The target is a bacterial endonuclease.

Target sequence: MQNQSYMYFVANAYNTVLYVGVTNNLIRRIYEHKNKLIKGFTQKYNVDRLVYYEIFDTIVLAIEREKQIKGWSRNKKNDLVNSFNSNWNDLYQSIL

Starting minibinder sequence: EEVKIEAEFDKNGRLIINAKLPKKVTVTVGKMRFFLPGNSRVTTGGPFMKKLSKKERKKKGKKLEKKLKKEAKKELKKQ

Predicted complex (target, then binder):
């Protein structure tokens, strides 16, 4: 398995809450979100549907992208999801 | 000094961008905002495209590649 780094978006069931994260293991991280194994904001607000992600060669690049995106309006974040996953489907099954 | 961008859609509909740029840039094509971190590979996830034939994926990739190159050169001149 190649070493890869991910910037990702997770949303609640209603797509009203969006969380931006970074990980070296996307499948495991989304499993952890769905099973409430990560305490905090996403656990409290049931934010566990993978709606968008990007793959980078290094974690440093993924973090840089995350920092850029965290400065964006919600509309700009929505633009990415709408461009690449217009139905806001949970992408978890597609990455297994 | 050199700007090389390759873009392709793989068989799963993911967009793969390989960029060789003198500096990192973020470029906008339509409403898509791509982070191109210089000499690296970026893959945008998710099967956001219909399953397309190999020929159709190649055509769409080349079209996007041309737009990415044009916008990347514009952004590099601003720096």
């Amino acid at each position: 398995m190649q070493n890869q780094s991910y910037m990702y978006f997770v949303a609640n069931a209603y797509n009203t809450v969006l969380y931006v994260g970074v990980t070296n293991n996307l499948i495991r991280r989304i499993y952890e979100h769905k099973n409430k194994l990560i305490k905090g904001f996403t656990q409290k607000y049931n934010v566990d549907r993978l709606v968008y992600y990007e793959i980078f060669d290094t974690i440093v690049l993924a973090i840089e992208r995350e920092k850029q995106i965290k400065g964006w309006s919600r509309n700009k974040k929505n633009d990415l999801v709408n461009s690449f996953n217009s139905n806001w489907n949970d992408l978890y099954q597609s990455i297994l | 000094e050199e700007v090389k961008i390759e873009a392709e859609f793989d068989k799963n509909g993911r967009l793969i961008i390989n960029a060789k740029l003198p500096k990192k840039v973020t470029v906008t094509v339509g409403k898509m905002r791509f982070f191109l971190p210089g000499n690296s590979r970026v893959t945008t996830g998710g099967p956001f495209m219909k399953k397309l034939s190999k020929k159709e994926r190649k055509k769409k990739g080349k079209k996007l590649e041309k737009k990415l190159k044009k916008e990347a050169k514009k952004e590099l001149k601003k720096q």

All structures and binding effects described here are predicted by computation, and none has been measured.

## Variant 1: L15V

L15V scores far below the starting design, which remains the incumbent. Leu15, on the binder's second strand, rests against target Phe84, whereas the valine variant cannot be placed on the target with confidence. Valine is also hydrophobic, but it is shorter and branches closer to the backbone, so the position may need the reach of leucine to meet the aromatic ring.

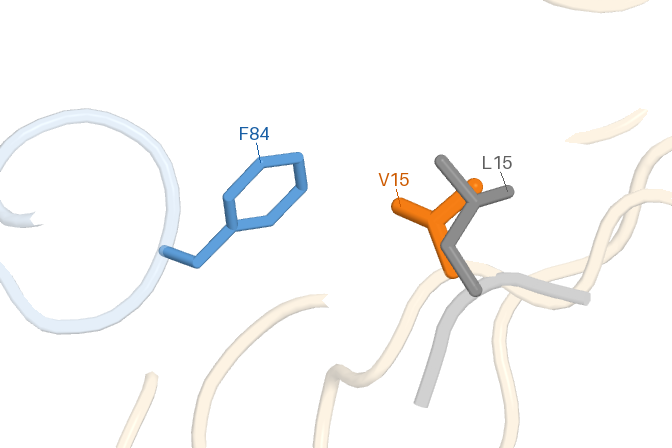
L15V beside target Phe84, with the old side chain in gray, the new one in orange and target residues in blue. The close-ups each come from a single predicted structure, whose polar contacts are dashed; the text counts only contacts that most of the models share.

## Variant 2: P47T+F48M

P47T+F48M is expected to hurt binding severely and is discarded. In the incumbent's first helix, Pro47 lies against target Leu91 and Phe48 against target Phe84. With both rings replaced by more flexible residues, no reliable complex is predicted. Lost packing or a less well defined helix could be responsible, but the effects of the two substitutions cannot be separated.

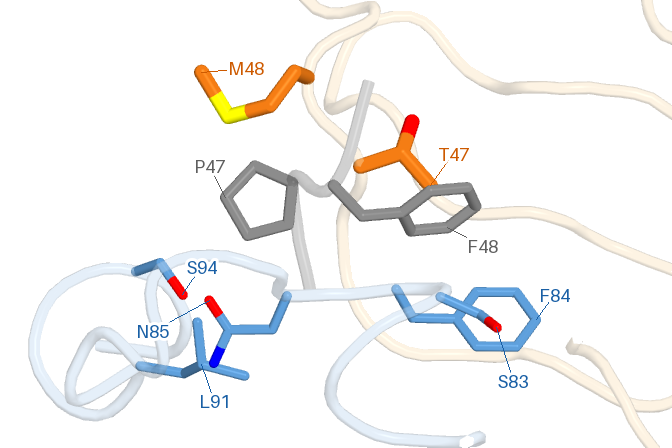
P47T+F48M laid onto the earlier design's pose, with target Ser83, Phe84, Asn85, Leu91 and Ser94.

## Variant 3: M32I+P37V

M32I+P37V ranks far worse than the incumbent. Binder Met32, on the fourth strand, touches target Ser83 and Phe84, while Pro37, in the following loop, touches target Leu61. The variant has no dependable binding geometry from which to read new contacts. It exchanges a flexible side chain for a branched one and removes a backbone constraint, and this comparison alone cannot say which matters.

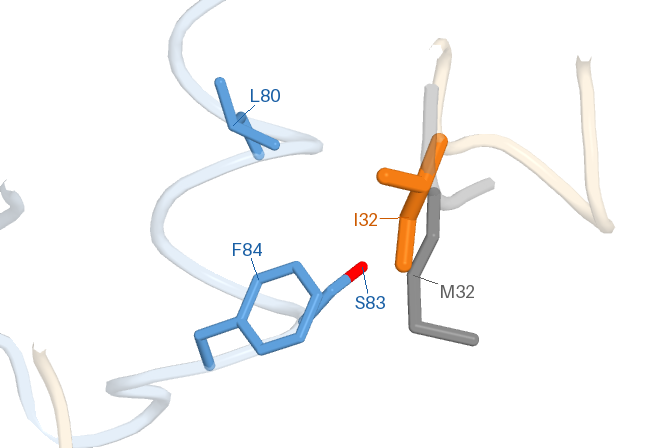
The M32I substitution, with target Leu80, Ser83 and Phe84.

## Variant 4: T44I

T44I outperforms the starting design in silico by a wide margin and becomes the incumbent. Thr44, on the binder's fifth strand, contacts target Phe84; Ile44 keeps that contact and also reaches target Tyr52 and Glu54. Both residues are beta-branched and suit a strand, but isoleucine carries an ethyl group in place of the hydroxyl. The gain probably comes from fuller nonpolar packing against the target's aromatic rings.

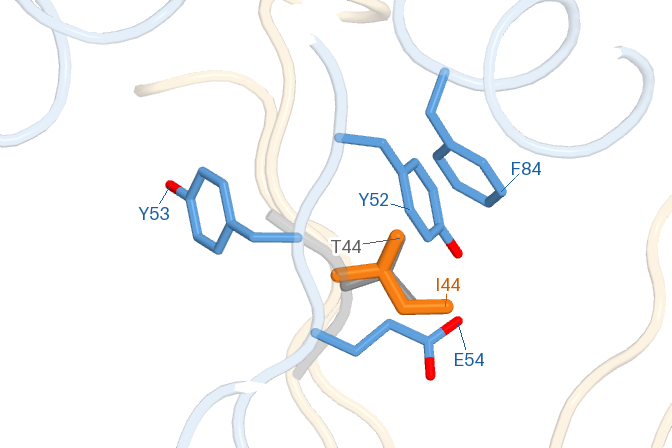
T44I among target Tyr52, Tyr53, Glu54 and Phe84.

## Variant 5: R33M+P37W

R33M+P37W is expected to be a much weaker binder than the new incumbent. On the binder's fourth strand, Met33 keeps arginine's backbone hydrogen bond to target Arg65 and its packing with target Trp72 and Lys76. It gives up a salt bridge to target Asp79, along with a like charge near Lys76. Binder Trp37 meets target Phe56 and Leu61, as the incumbent's proline does.

Elsewhere, binder Thr26 and Val42 lose their packing with target Gln68 and Phe56, respectively, and binder Arg41 loses a backbone hydrogen bond to target Asp57. A bulky residue in the loop may displace its neighbours, although neither substitution is isolated here.

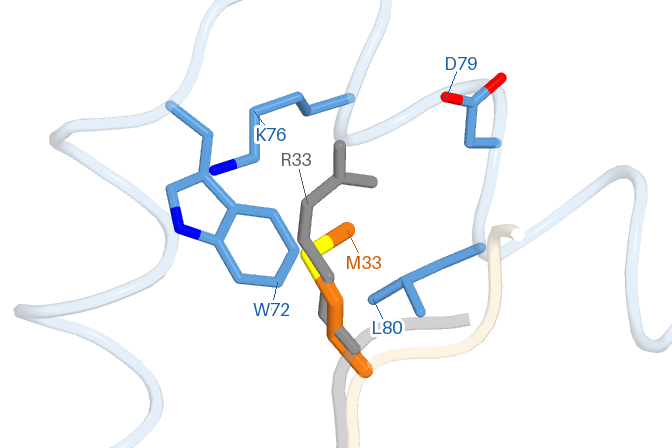
The R33M substitution, with target Trp72, Lys76, Asp79 and Leu80.

## Variant 6: K31M

K31M ranks about level with the incumbent and is not retained. Lys31, in a binder loop, lies against target Asp79 without forming a salt bridge, and methionine makes the same contact. The positive charge therefore seems to contribute little, despite the acidic neighbour.

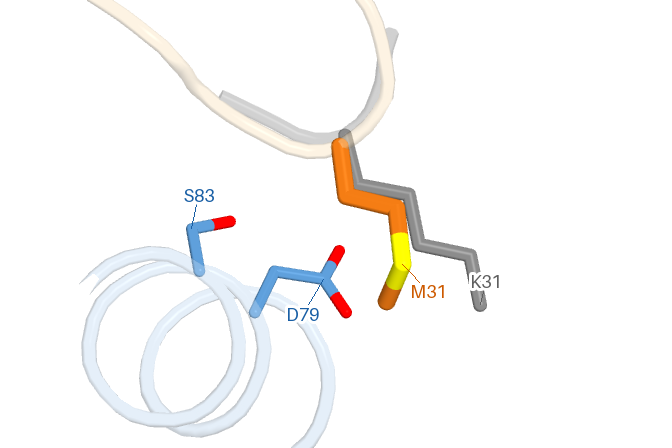
K31M near target Asp79 and Ser83.

## Variant 7: P37V

P37V on its own underperforms heavily in silico. The incumbent's Pro37 sits against target Phe56 and Leu61, but with valine no trustworthy arrangement of the two chains emerges. Since valine is nonpolar and similar in size, the likely loss is proline's ring, which restricts the backbone and may hold the loop in shape. This substitution could also account for the result of M32I+P37V.

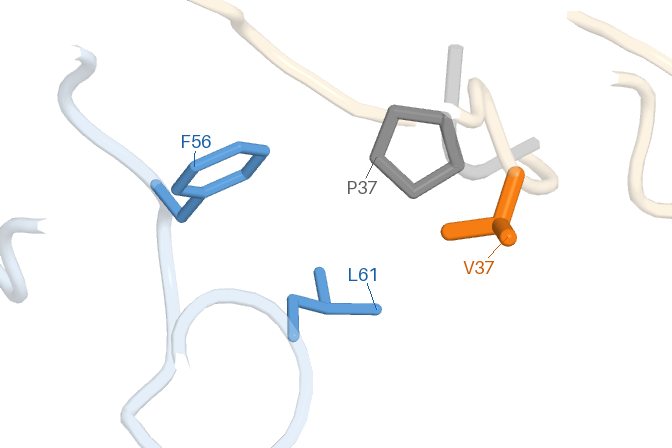
P37V laid onto the earlier design's pose, with target Phe56 and Leu61.

## Variant 8: R33N

R33N is expected to help binding and joins T44I in the incumbent. Binder Asn33 preserves the backbone hydrogen bond to target Arg65 and the contact with target Trp72, and adds a further hydrogen bond to Arg65. Arginine's salt bridge to target Asp79 disappears, as do its packing and charge repulsion with target Lys76.

A short, neutral, polar side chain plausibly suits this partly basic patch better. The benefit appears to outweigh the loss of contacts from binder Met32, Arg41 and Ile44 to target Ser83, Asp57 and Glu54, respectively.

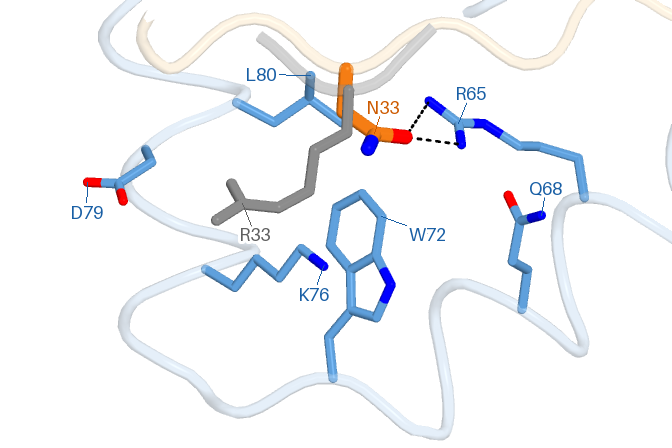
R33N with target Arg65, Gln68, Trp72, Lys76, Asp79 and Leu80.

## Variant 9: F48E

F48E scores about the same as the incumbent, which stays in place. In that design, Phe48 of the binder's first helix no longer makes a consistent contact with the target. Glu48 lies against target Phe84, forms a hydrogen bond between their backbones, and bonds to target Ser86, including its backbone. Binder Pro47 also gains a contact with target Asn85. These additions bring no net advantage, perhaps because partly removing a carboxylate from water has a cost.

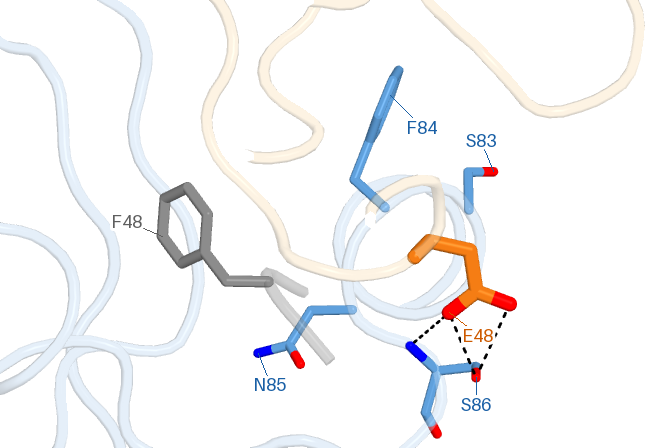
F48E with the old binder laid onto the new pose, showing target Ser83, Phe84, Asn85 and Ser86.

## Variant 10: G46A+F48E

G46A+F48E ranks better than the incumbent, and both substitutions are carried forward. In the loop before the binder's first helix, Gly46 only grazes target Leu91, and Ala46 only grazes target Phe84. Binder Glu48 again hydrogen-bonds to target Ser86 and now rests against both it and Asn85, which binder Pro47 also reaches.

Because F48E alone made no difference, the improvement depends on alanine, either by itself or together with glutamate. Its faint contact does not explain the gain, but it may steady the loop by allowing fewer conformations than glycine.

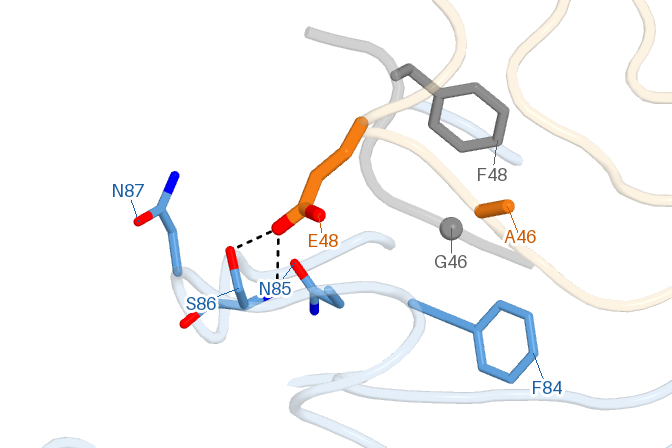
G46A+F48E with the old binder laid onto the new pose, showing target Phe84, Asn85, Ser86 and Asn87.

## Variant 11: F35Y

F35Y is expected neither to help nor to hurt, and is not adopted. Phe35, on the binder's fourth strand, lies across target Phe56, Leu61, Glu64 and Arg65. Tyrosine trades the Leu61 contact for target Gln68 and adds a hydrogen bond to Glu64, while binder Lys24 loses its packing with that glutamate. The gains and losses may simply balance around a preserved aromatic ring.

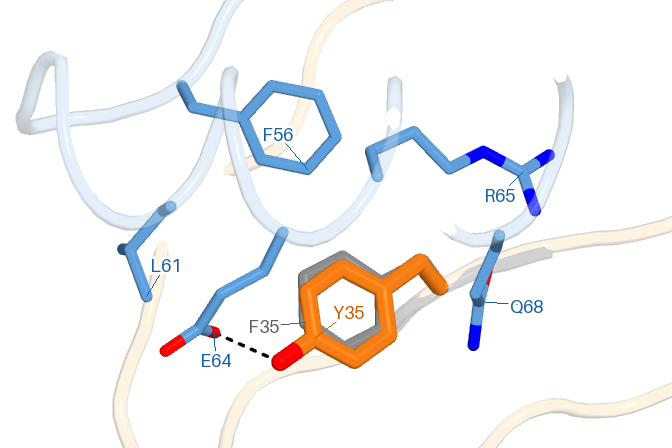
F35Y against target Phe56, Leu61, Glu64, Arg65 and Gln68.

## Variant 12: R14N+T43I

R14N+T43I performs on a par with the incumbent in silico and is set aside. On the binder's second strand, Asn14 hydrogen-bonds to target Tyr53 just as Arg14 does. On its fifth, Ile43 keeps threonine's packing and main-chain hydrogen bond with target Ile55. Unlike the same exchange at binder position 44, this isoleucine finds no new partners, which may explain the unchanged ranking.

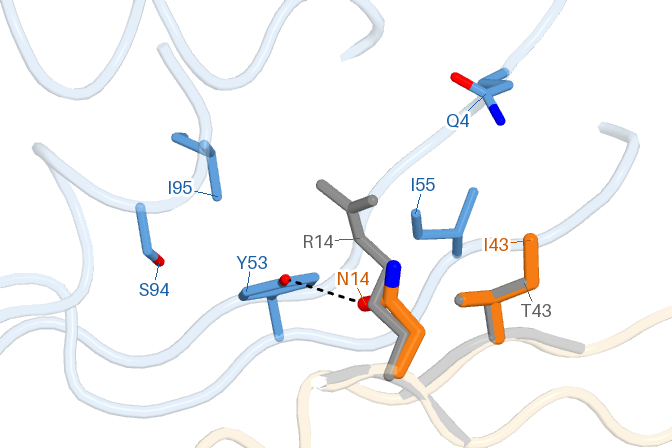
R14N+T43I with target Gln4, Tyr53, Ile55, Ser94 and Ile95.

## Variant 13: F34I+F35W

F34I+F35W ranks alongside the incumbent without replacing it. On the binder's fourth strand, Ile34 maintains the contact with target Phe84, while Trp35 keeps all of phenylalanine's partners and adds target Gln68. Binder Lys31 gains a backbone hydrogen bond to target Ser83. In return, binder Lys24 loses its packing with target Glu64, and binder Thr26 its hydrogen bond to Gln68. The larger ring seems to fit, with nearby losses offsetting what the pair adds.

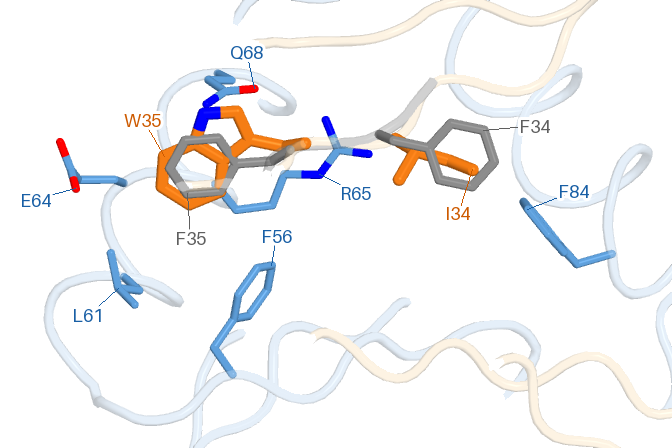
F34I+F35W with target Phe56, Leu61, Glu64, Arg65, Gln68 and Phe84.

## Variant 14: R41K

R41K leaves predicted binding essentially unchanged, so arginine stays. Arg41, on the binder's fifth strand, only brushes target Ile55, Phe56 and Asp57, whereas Lys41 makes a backbone hydrogen bond to Asp57. The charge is conserved, and the bond is probably of minor value, since R33N improved the design while losing it.

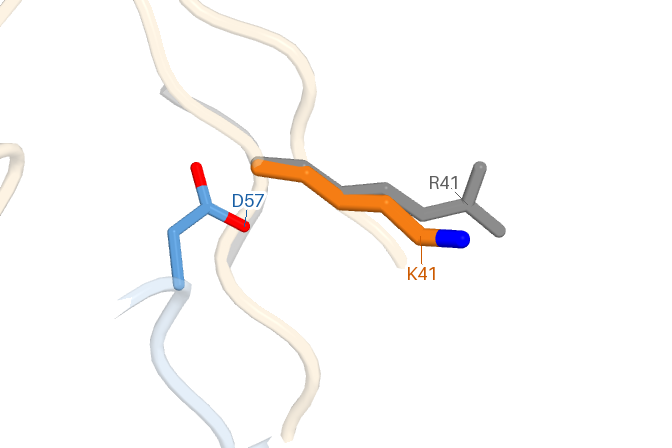
R41K beside target Asp57.

## Variant 15: M32I

M32I alone scores level with the incumbent and is not kept. Binder Met32 contacts target Phe84; isoleucine touches both Phe84 and target Ser83, and binder Ala46 settles against Phe84 as well. Either hydrophobic side chain appears adequate. This supports P37V as the harmful member of the earlier pair, although the surrounding design has since changed.

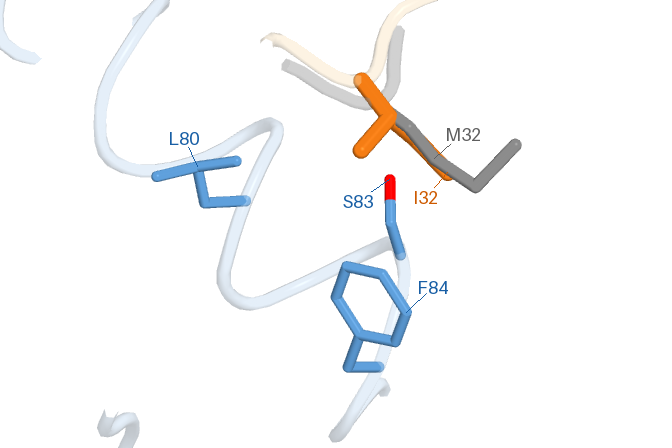
M32I next to target Leu80, Ser83 and Phe84.

## Variant 16: K31A

K31A is expected to bind about as well as the incumbent, which is retained. Alanine in this binder loop still touches target Asp79, despite lacking most of lysine's side chain. Together with K31M, the result suggests that neither length nor charge is important here.

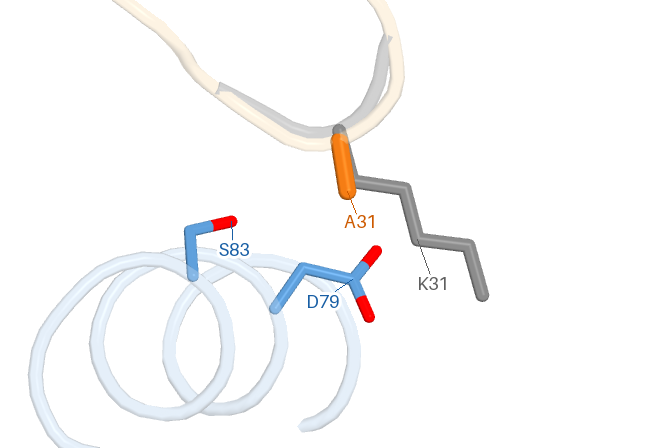
K31A near target Asp79 and Ser83.

## Variant 17: V42F

V42F scores far below the incumbent. Val42, on the binder's fifth strand, contacts target Phe56, and so does the phenylalanine replacing it, so the contacts do not explain the drop. One possibility is that the large ring fits poorly where the binder strand runs closely beside the target's, a setting well suited to compact, beta-branched valine.

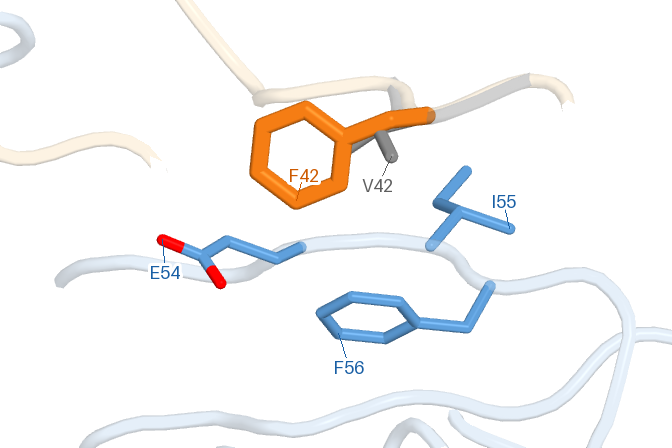
V42F beside target Glu54, Ile55 and Phe56.

## Variant 18: L15N+F35G

L15N+F35G is expected to be a far weaker binder and is rejected. The incumbent's Leu15 meets target Phe84, and its Phe35 covers target Phe56, Leu61, Glu64 and Arg65. With one made polar and the other stripped of its side chain, the modelled placement becomes uncertain. Hydrophobic packing is probably lost at both patches, and glycine may also weaken the strand, but the share of each substitution is unknown.

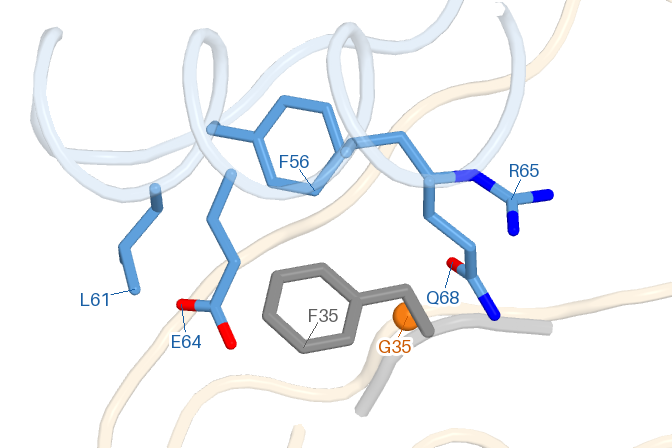
The F35G substitution, with target Phe56, Leu61, Glu64, Arg65 and Gln68.

## Variant 19: F35N+G45F

F35N+G45F ranks far worse and leaves the incumbent unchanged. Of the aromatic ring's former partners, binder Asn35 retains only target Arg65. On the binder's fifth strand, Phe45 touches target Tyr53, Leu91 and Ser94 but lacks glycine's main-chain hydrogen bond to Tyr53.

Although binder Ala46 gains packing with target Phe84, binder Arg14 loses its hydrogen bond to Tyr53, and binder Lys24 and Pro47 lose packing with target Glu64 and Leu91, respectively. The uncovered hydrophobic patch, the disturbed strand pairing or both could underlie the result.

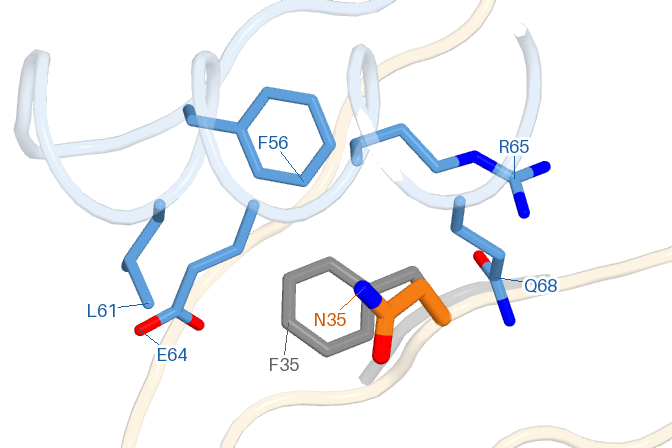
The F35N substitution, with target Phe56, Leu61, Glu64, Arg65 and Gln68.

## What the predictions favor

The best design in the series carries R33N+T44I+G46A+F48E and ranks far above the starting design in silico.

Final sequence: EEVKIEAEFDKNGRLIINAKLPKKVTVTVGKMNFFLPGNSRVTIGAPEMKKLSKKERKKKGKKLEKKLKKEAKKELKKQ

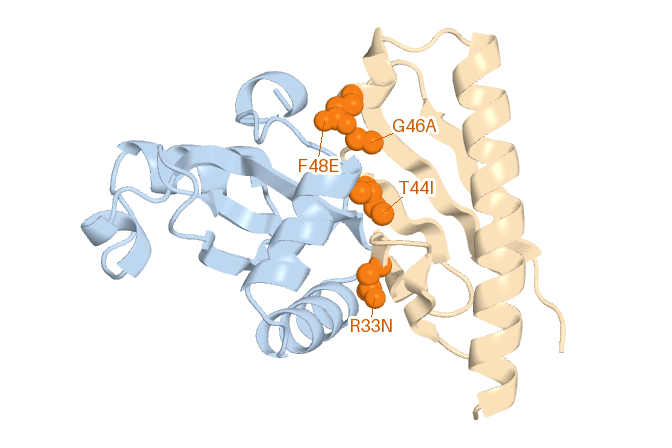
The final complex, with the target in pale blue, the binder in pale orange and the side chains that differ from the start as orange spheres.

The predictions favor a binder that pairs a strand with the target and surrounds that pairing with well-fitted hydrophobic side chains. Binder Thr43 and Gly45 supply the main-chain hydrogen bonds to target Ile55 and Tyr53. Between them, a branched nonpolar residue at position 44 gives the largest predicted gain, reaching target Tyr52 and Phe84. Binder Leu15, Met32 and Phe34 also gather around Phe84. Position 15 appears to need leucine's length, whereas isoleucine is tolerated at 32 and, alongside F35W, at 34.

At the patch around target Phe56 and Leu61, the favored binder has an aromatic residue at 35, proline at 37 and compact valine at 42. Among the polar positions, neutral asparagine at 33, bonded to target Arg65, is preferred to arginine. Binder Ala46 and Glu48 are expected to help as a pair, with glutamate bonded to target Ser86. Binder positions 14, 31, 41 and 43 accept the replacements tried without benefit.

The predictions argue against shortening binder Leu15, replacing Pro37 or placing a large ring at 42. They also disfavor removing the ring at 35, adding bulk at 45 and exchanging Pro47, although that evidence comes only from paired substitutions. Extra hydrogen bonds alone often leave the ranking unchanged, so preserving the strand pairing, loop shape and hydrophobic fit appears to matter more than adding contacts.